Reshaping a nanobody against a PPC domain protein

A surface that mixes greasy and polar groups poses a chemical problem: a binder must cover the first without stranding the second away from water. The site on this target, a PPC domain-containing protein from Alcaligenaceae, was of that kind, with phenylalanine, valine and cysteine lying among charged side chains and amides. All structures and outcomes here came from computation, and none from experiment.

Target sequence: MTDKIECGRVGRIVTARLMCNDDLVTGIEDACVKYGINRAFVKSGLGSLFRTSLMQNEGAHAKTIEVSGFAVEVLSLNGEIELAPATQTPVARLYGIVADNQGTVFAGRFVKSEAPVCVTVEVVIQEWIASDERYG

Starting nanobody: QVQLQESGGGLVQPGGSLRLSCAASGSTSGILLMGWYRQVPGKERELVATILSDDNTYFADSARGRFTISRGNAKNTVYLQMNNLKPEDTAVYYCWSALWYNLFTATWGQGTQVTVSS

The predicted pose of the binder on its target:
């Protein structure tokens, strides 16, 4: 899809509770596998992580920062879910804002397998059904 | 308020073991998390292990497989069993706890020194 505008509709809205030691990224991908969701937006997330790695910038200037504390609070979570052509599995690209225990705020892309959930993270996943030749 | 008292630190040879204890007292009914941080002088504190009130546990990579964390029968005491100790485990170990309604603010113990040296 290369058009600047895509029409579609919201399919299922899934709320997922990620539990202690689930990974934020793979936990969301696993929830999508469970419900057969291949295209979606992650619209919110709230909860805590033991730590996280955030990638900032992209390409040759990409850098990763490490955020840790007693609990790293997730203040903002959003992103996209798309089916990876090679593996036919949903892949999440997740961005957000976290705070450490000193209240310092960090933003970036959550690195897969580097965001273990502390207590819980509640996530809203909004399935996207692209409008093409088919409606409903 | 919650007060934490650590004990069990000391001097041990490489390969040895120590068991740290942390006793919580005061208003302990709201404790959701307890665990251990350690600090090498001149460095930031680093997480070692956490135990939740439902007994789920978390370990930093440096502790995984060598350390275990457990709760005593009264549930207000937490133990860190440290096995196969290495010189890089030398640090002040701090017990900490957090209440279910405020995970930003922890209660800390005063720390107990662990020294691993030949």
């Amino acid at each position: 899809m290369t058009d600047k505008i895509e029409c579609g509709r919201v399919g299922r809205i899934v709320t997922a509770r990620l539990m202690c030691n689930d990974d934020l990224v793979t936990g969301i991908e696993d929830a999508c596998v469970k419900y057969g969701i291949n295209r979606a937006f992650v619209k919110s997330g709230l909860g805590s992580l033991f730590r996280t790695s955030l990638m900032q910038n992209e390409g040759a200037h990409a850098k990763t920062i490490e955020v840790s504390g007693f609990a790293v609070e997730v203040l903002s979570l959003n992103g996209e879910i798309e089916l990876a052509p090679a593996t036919q599995t949903p892949v999440a690209r997740l961005y957000g804002i976290v705070a450490d225990n000193q209240g310092t705020v960090f933003a970036g892309r959550f690195v897969k397998s580097e965001a273990p959930v502390c207590v819980t993270v509640e996530v809203v996943i909004q399935e996207w059904i692209a409008s093409d030749e088919r409606y409903g | 308020q919650v007060q934490l008292q650590e004990s069990g630190g000391g001097l041990v040879q490489p390969g040895g073991s120590l068991r740290l204890s942390c006793a919580a007292s005061g208003s302990t009914s709201g404790i959701l998390l307890m665990g251990w941080y350690r600090q090498v002088p001149g460095k930031e504190r680093e997480l070692v292990a956490t135990i939740l009130s439902d007994d789920n546990t978390y370990f930093a990579d440096s502790a995984r497989g060598r350390f275990t964390i457990s709760r005593g029968n009264a549930k207000n005491t937490v133990y860190l069993q440290m096995n196969n100790l290495k010189p890089e485990d030398t640090a002040v170990y701090y017990c900490w706890s957090a209440l279910w309604y405020n995970l930003f603010t922890a209660t800390w113990g005063q720390g107990t020194q662990v020294t691993v040296s030949s």

Residues were numbered sequentially along each chain, without an antibody scheme. At the outset, the binder's CDR2 lay against target C20, N21, F50, R51 and P116, and its CDR1 touched C118. Its CDR3 reached target F70, E73 and A99, while framework Y37 hydrogen-bonded to the backbone of target G69 and F70. Each variant carried substitutions in the template, the best binder so far, and was compared with it.

In silico, L99N lowered affinity for the target. This CDR3 leucine had no steady contact, yet with asparagine the binder could not be placed reliably. The contacts did not explain the loss, and the template stayed.

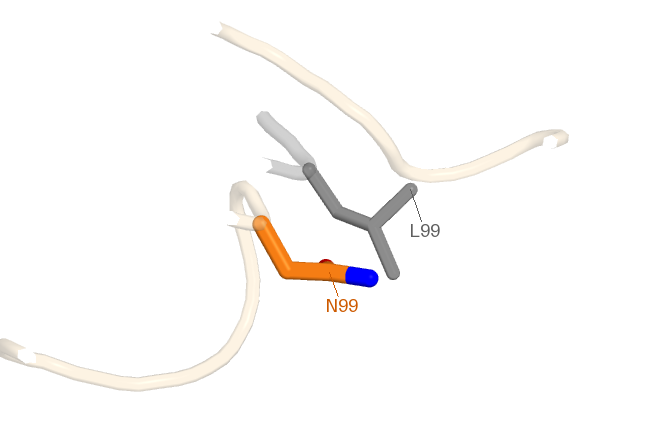
L99N has no target residue near enough to draw; close-ups show old side chains in gray, new ones in orange and target residues in blue. Throughout, dashed lines are the polar contacts of just the one model drawn; the text goes by what most predictions agree on, which may be fewer bonds.

The binder was altered by N56T, and its predicted grip was greatly loosened. The CDR2 asparagine had rested on target C20, whereas threonine left the binding position uncertain. Branching next to the backbone may have suited this spot poorly.

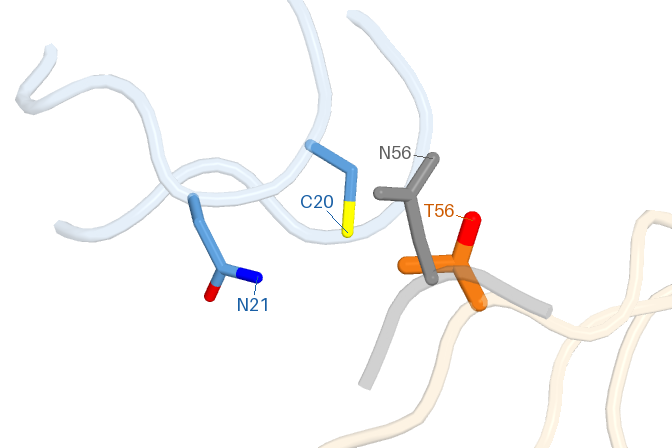
N56T is shown with target C20 and N21.

Predicted binding after T57Y, Y58F and A98V was stronger. Binder residue 57 kept its hydrogen bond to target N21, which ran through the backbone and so could survive a change of side chain. F58 gave up the tyrosine's hydrogen bond to target R51 and packed against it instead, still touching F50 and P116. In CDR3, V98 reached target F70, which alanine had not steadily done, although binder Y37 lost its bond to the F70 backbone. Added nonpolar contact plausibly outweighed the lost bonds, but no single substitution could be credited. This variant became the template.

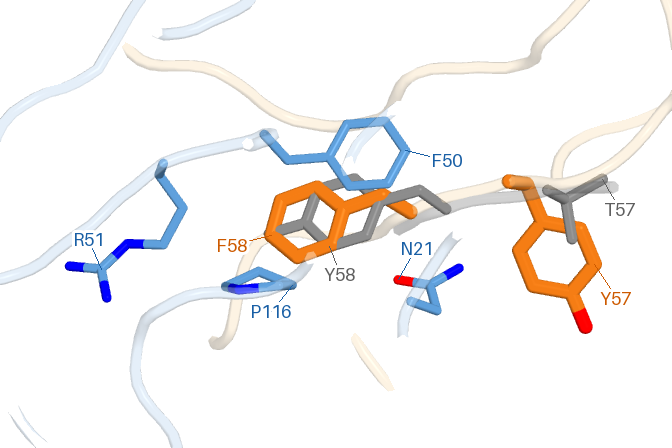
Y58F and T57Y are shown with target N21, F50, R51 and P116.

In silico, L103Y with A106V sharply reduced affinity. In CDR3, L103 had only grazed target S48, F70, A71, E73 and N101, while A106 lay against F70. Both replacements were bulkier, and no dependable complex emerged, perhaps through crowding.

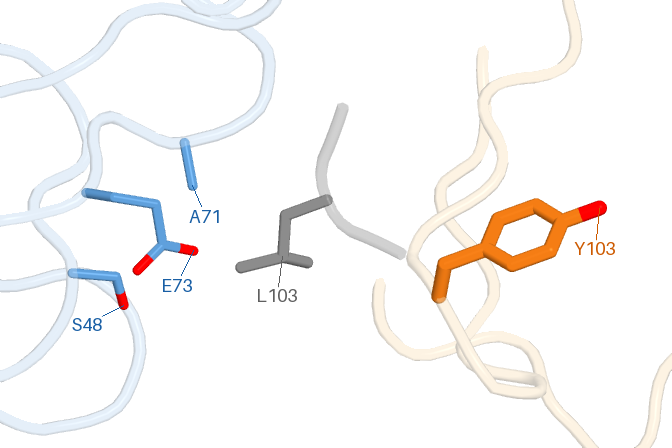
L103Y, overlaid on the template's pose, is shown with target S48, A71 and E73.

G30D and L52I came next, and the modelled grip tightened. CDR1 position 30 made no steady contact before or after. In CDR2, leucine had touched target F50 and V119, whereas isoleucine touched C118 and V119. Its different branching may have fitted this nonpolar patch better, though an indirect effect of D30 remained possible. Both substitutions were carried forward.

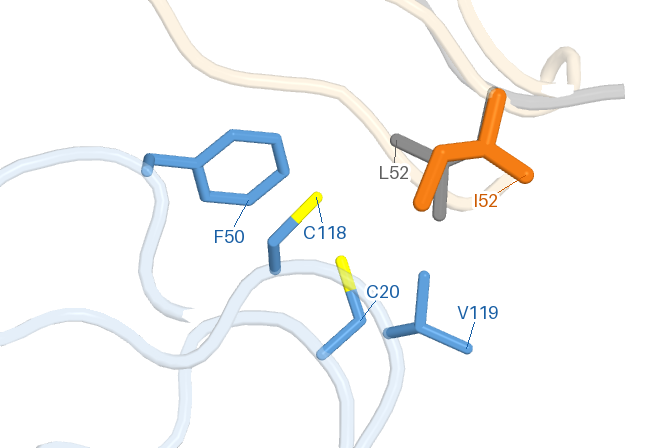
L52I is shown with target C20, F50, C118 and V119.

Computed binding after N56Y, W96Y and L103T was much weaker. Y56 still met target C20, and Y96 still met F70. T103 replaced leucine's packing on target E73 with a hydrogen bond and also touched A71. However, binder L33 lost target C118, and binder F104 lost target A99. The new bond apparently could not repay the nonpolar contact lost.

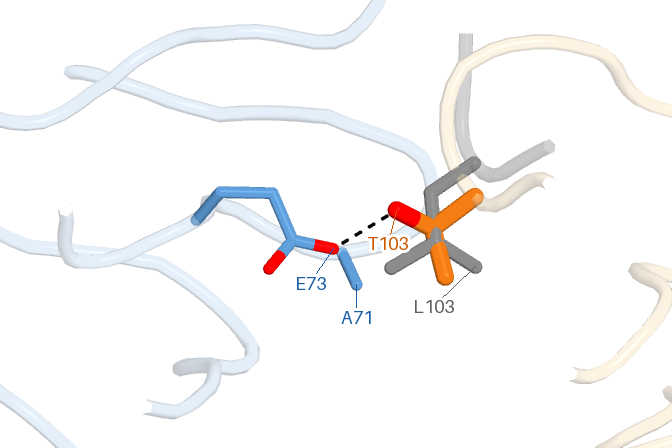
L103T is shown with target A71 and E73.

In silico, L32V, W96M and V98L together cut affinity steeply. Binder L32 had covered target V119, while W96 and V98 shared target F70. All the replacements were hydrophobic, yet the binder found no settled position, suggesting that shape mattered as well as greasiness.

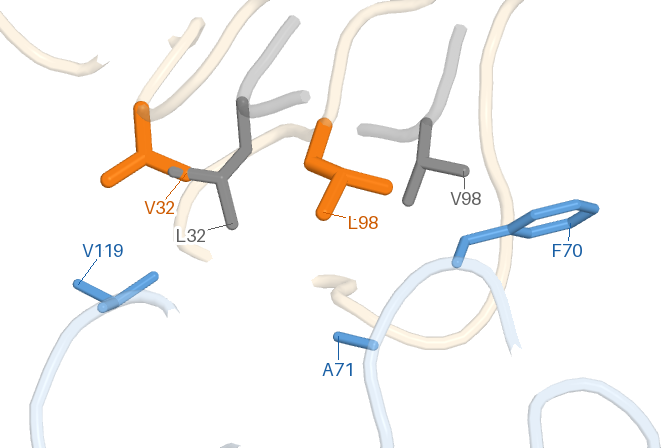
V98L and L32V are shown with target F70, A71 and V119.

The binder received T50V and I52V, and its predicted hold slackened greatly. T50 had packed against target F50, and I52 against C118 and V119. The first substitution swapped a hydroxyl for a methyl and the second removed a carbon. Either could have caused the resulting uncertainty in placement.

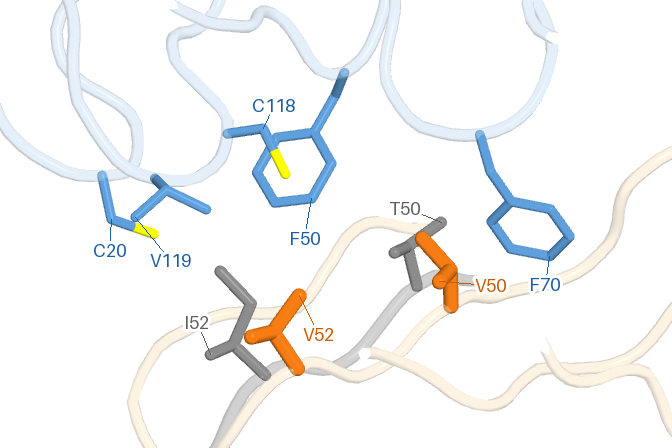
I52V and T50V are shown with target C20, F50, F70, C118 and V119.

Predicted binding after A106G was stronger. Alanine had pressed on target F70, whereas glycine only brushed it, and binder Y37 also stopped packing on that ring. Lost contacts did not account for a gain, but removing the methyl may have eased crowding or freed the CDR3 backbone. G106 joined the template.

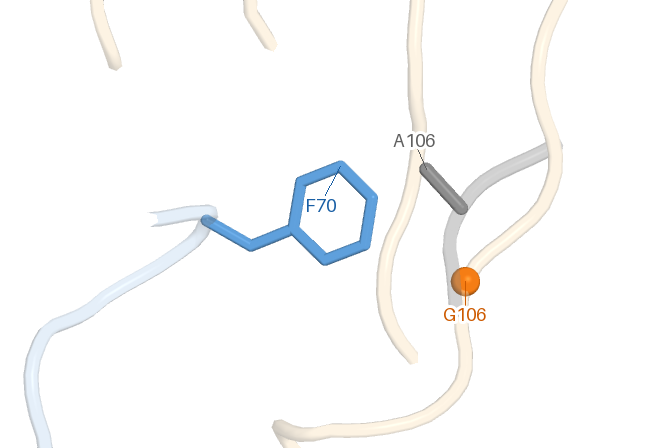
A106G is shown with target F70.

In silico, F58Y with F104R lowered affinity greatly, leaving no trustworthy pose. F58 had covered target F50, R51 and P116, and F104 had lain across target E73, A99, D100, N101 and G103. Since tyrosine at 58 had worked within the starting interface, suspicion fell on the arginine. Despite the nearby acids, a flat ring may have suited that surface better than a flexible cation.

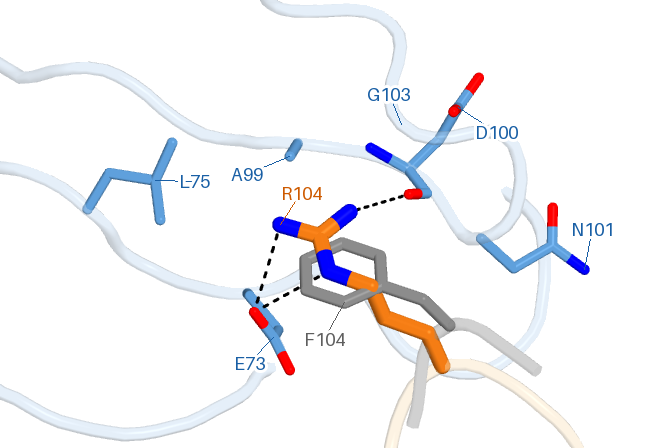
F104R is shown with target E73, L75, A99, D100, N101 and G103.

The binder was altered by G106E, and its modelled grip became far looser. Glycine had skimmed target F70, but with glutamate no clear arrangement was found. A long, charged side chain probably fitted badly beside that ring.

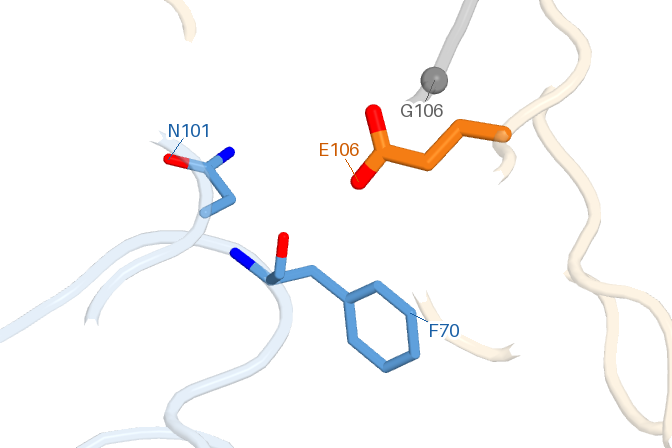
G106E is shown with target F70 and N101.

Expected binding after L33F, I52S and V98Q was far weaker, and the pose became uncertain. L33 had touched target C118, I52 had spanned target F50, C118 and V119, and V98 had met F70. Enlarging one aliphatic side chain and making the others polar likely spoiled this hydrophobic fit.

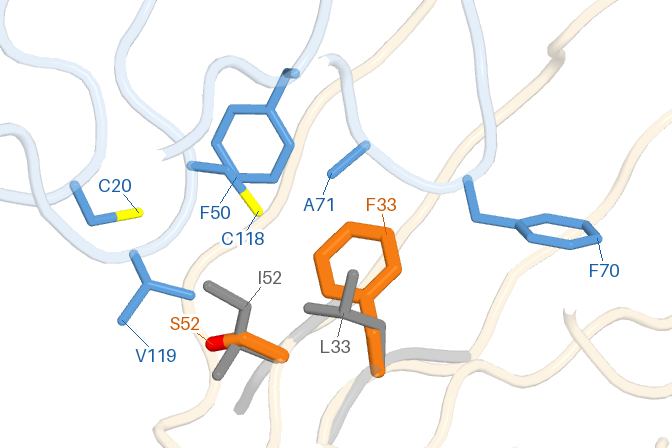
L33F and I52S, overlaid on the template's pose, are shown with target C20, F50, F70, A71, C118 and V119.

In silico, N56V with Y57L caused a large fall in affinity. N56 had touched target C20, and the Y57 backbone had bonded to N21, but the variant could not be positioned with confidence. Valine branches like the threonine tried earlier, hinting at the same difficulty at 56, though leucine may have contributed.

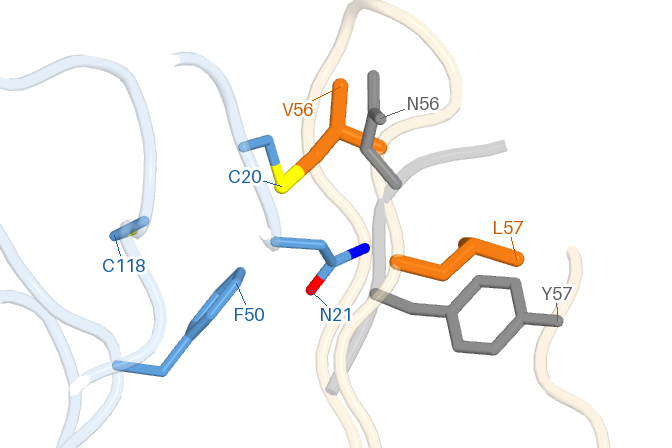
Y57L and N56V are shown with target C20, N21, F50 and C118.

Y57I, L103R and G106N were introduced together, and the predicted grip loosened drastically. The old residues had bonded to target N21, packed on E73 and grazed F70, respectively, while the new ones gave no reliable complex. Any attraction between R103 and target E73 was seemingly insufficient, and N106 again put bulk beside F70.

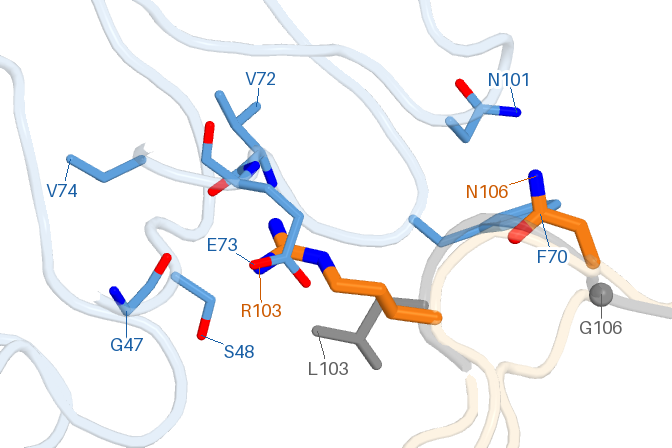
L103R and G106N, overlaid on the template's pose, are shown with target G47, S48, F70, V72, E73, V74 and N101.

Computed binding after T50V and Y57E was much weaker. With the pose in doubt, neither the contact of binder residue 50 with target F50 nor the backbone bond from 57 to N21 could be confirmed. T50V had now appeared in two poor variants, suggesting a role for the hydroxyl, but it was never tested alone.

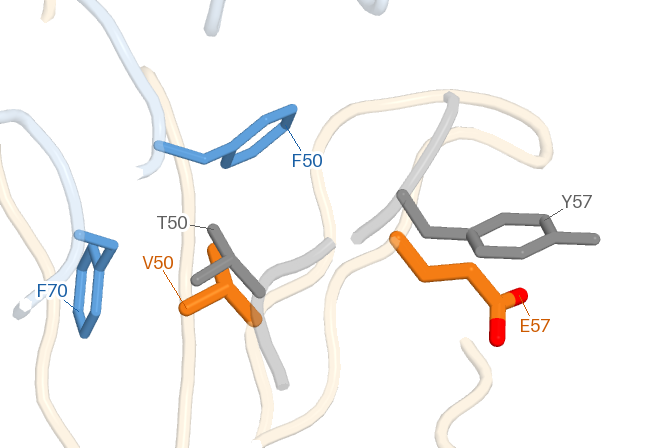
T50V and Y57E are shown with target F50 and F70.

In silico, L33R with F58I reduced affinity severely and left the binder without a definite position. Arginine brought charge where leucine had met target C118, and isoleucine removed the ring that had covered target F50, R51 and P116. Either could have disrupted the packing.

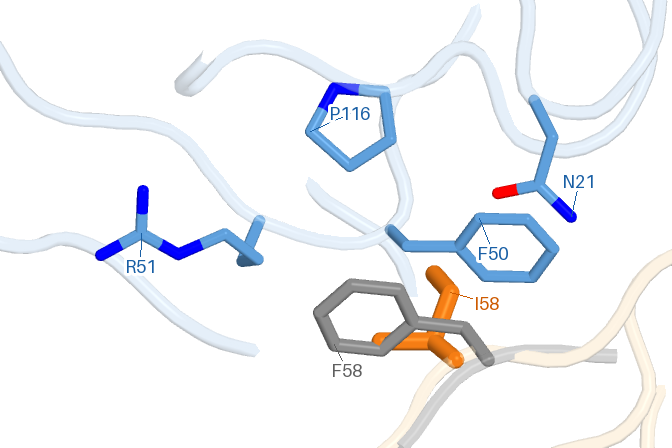
F58I, overlaid on the template's pose, is shown with target N21, F50, R51 and P116.

The binder was altered by L32N, F104W and G106P, and its modelled hold weakened greatly. N32 lost leucine's contact with target V119. W104 kept target A99, N101 and G103 but lost E73 and D100. P106 packed on target F70, as binder Y37 now did again, so more contact with that ring was no guarantee of a better fit.

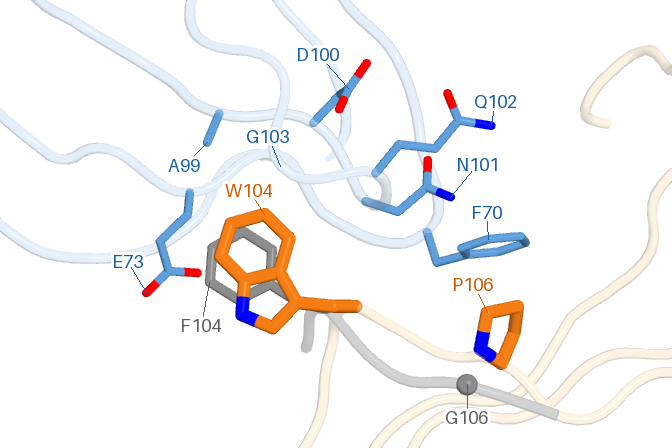
F104W and G106P are shown with target F70, E73, A99, D100, N101, Q102 and G103.

Predicted binding after L33F, F58Y and F104G was far weaker, with no convincing pose. Glycine removed the ring that had spanned target E73 and A99 to N101, a plausible cause. However, the variant also added bulk where L33 had met target C118 and a hydroxyl where F58 had met R51.

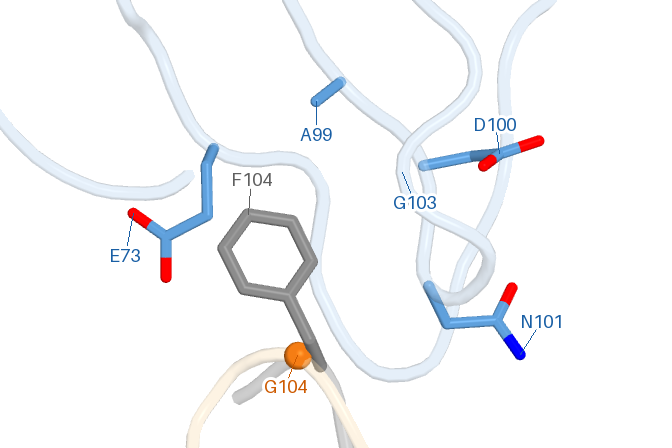
F104G, overlaid on the template's pose, is shown with target E73, A99, D100, N101 and G103.

The best design overall carried G30D, L52I, T57Y, Y58F, A98V and A106G. It had a confidently modelled interface and was predicted to bind far better than the starting nanobody.

Final nanobody: QVQLQESGGGLVQPGGSLRLSCAASGSTSDILLMGWYRQVPGKERELVATIISDDNYFFADSARGRFTISRGNAKNTVYLQMNNLKPEDTAVYYCWSVLWYNLFTGTWGQGTQVTVSS

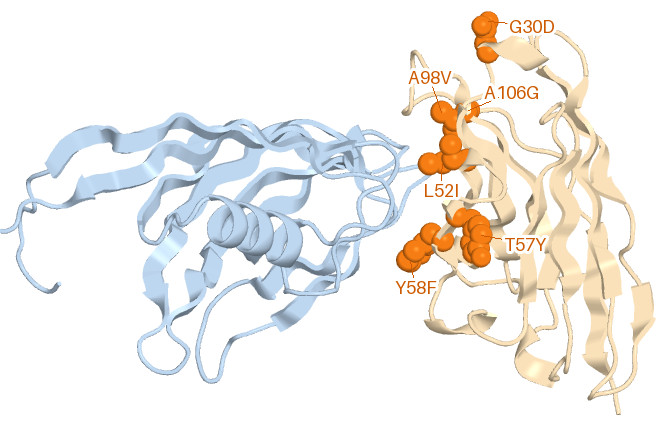
The final complex has the target in pale blue, the binder in pale orange and the changed side chains as orange spheres.

The predictions favored closely fitted hydrophobic side chains over the target's nonpolar patches. Binder L32, L33 and I52 covered target C118 and V119, while T50, I52 and an aromatic ring at 58 met target F50. Binder W96, V98 and framework W108 surrounded target F70, with glycine preferred at neighbouring position 106. Even beside the acidic target E73 and D100, the favored binder residues were L103 and F104. Asparagine was preferred at 56 against target C20, and hydrogen bonds ran from the Y57 backbone to target N21 and from Y37 to the target G69 backbone.

Substitutions at 56, bulk at 106 and asparagine at 99 were disfavored. So were variants that put charge into the hydrophobic contacts or resized them, although most of that evidence came from combined substitutions and could not be pinned on one position.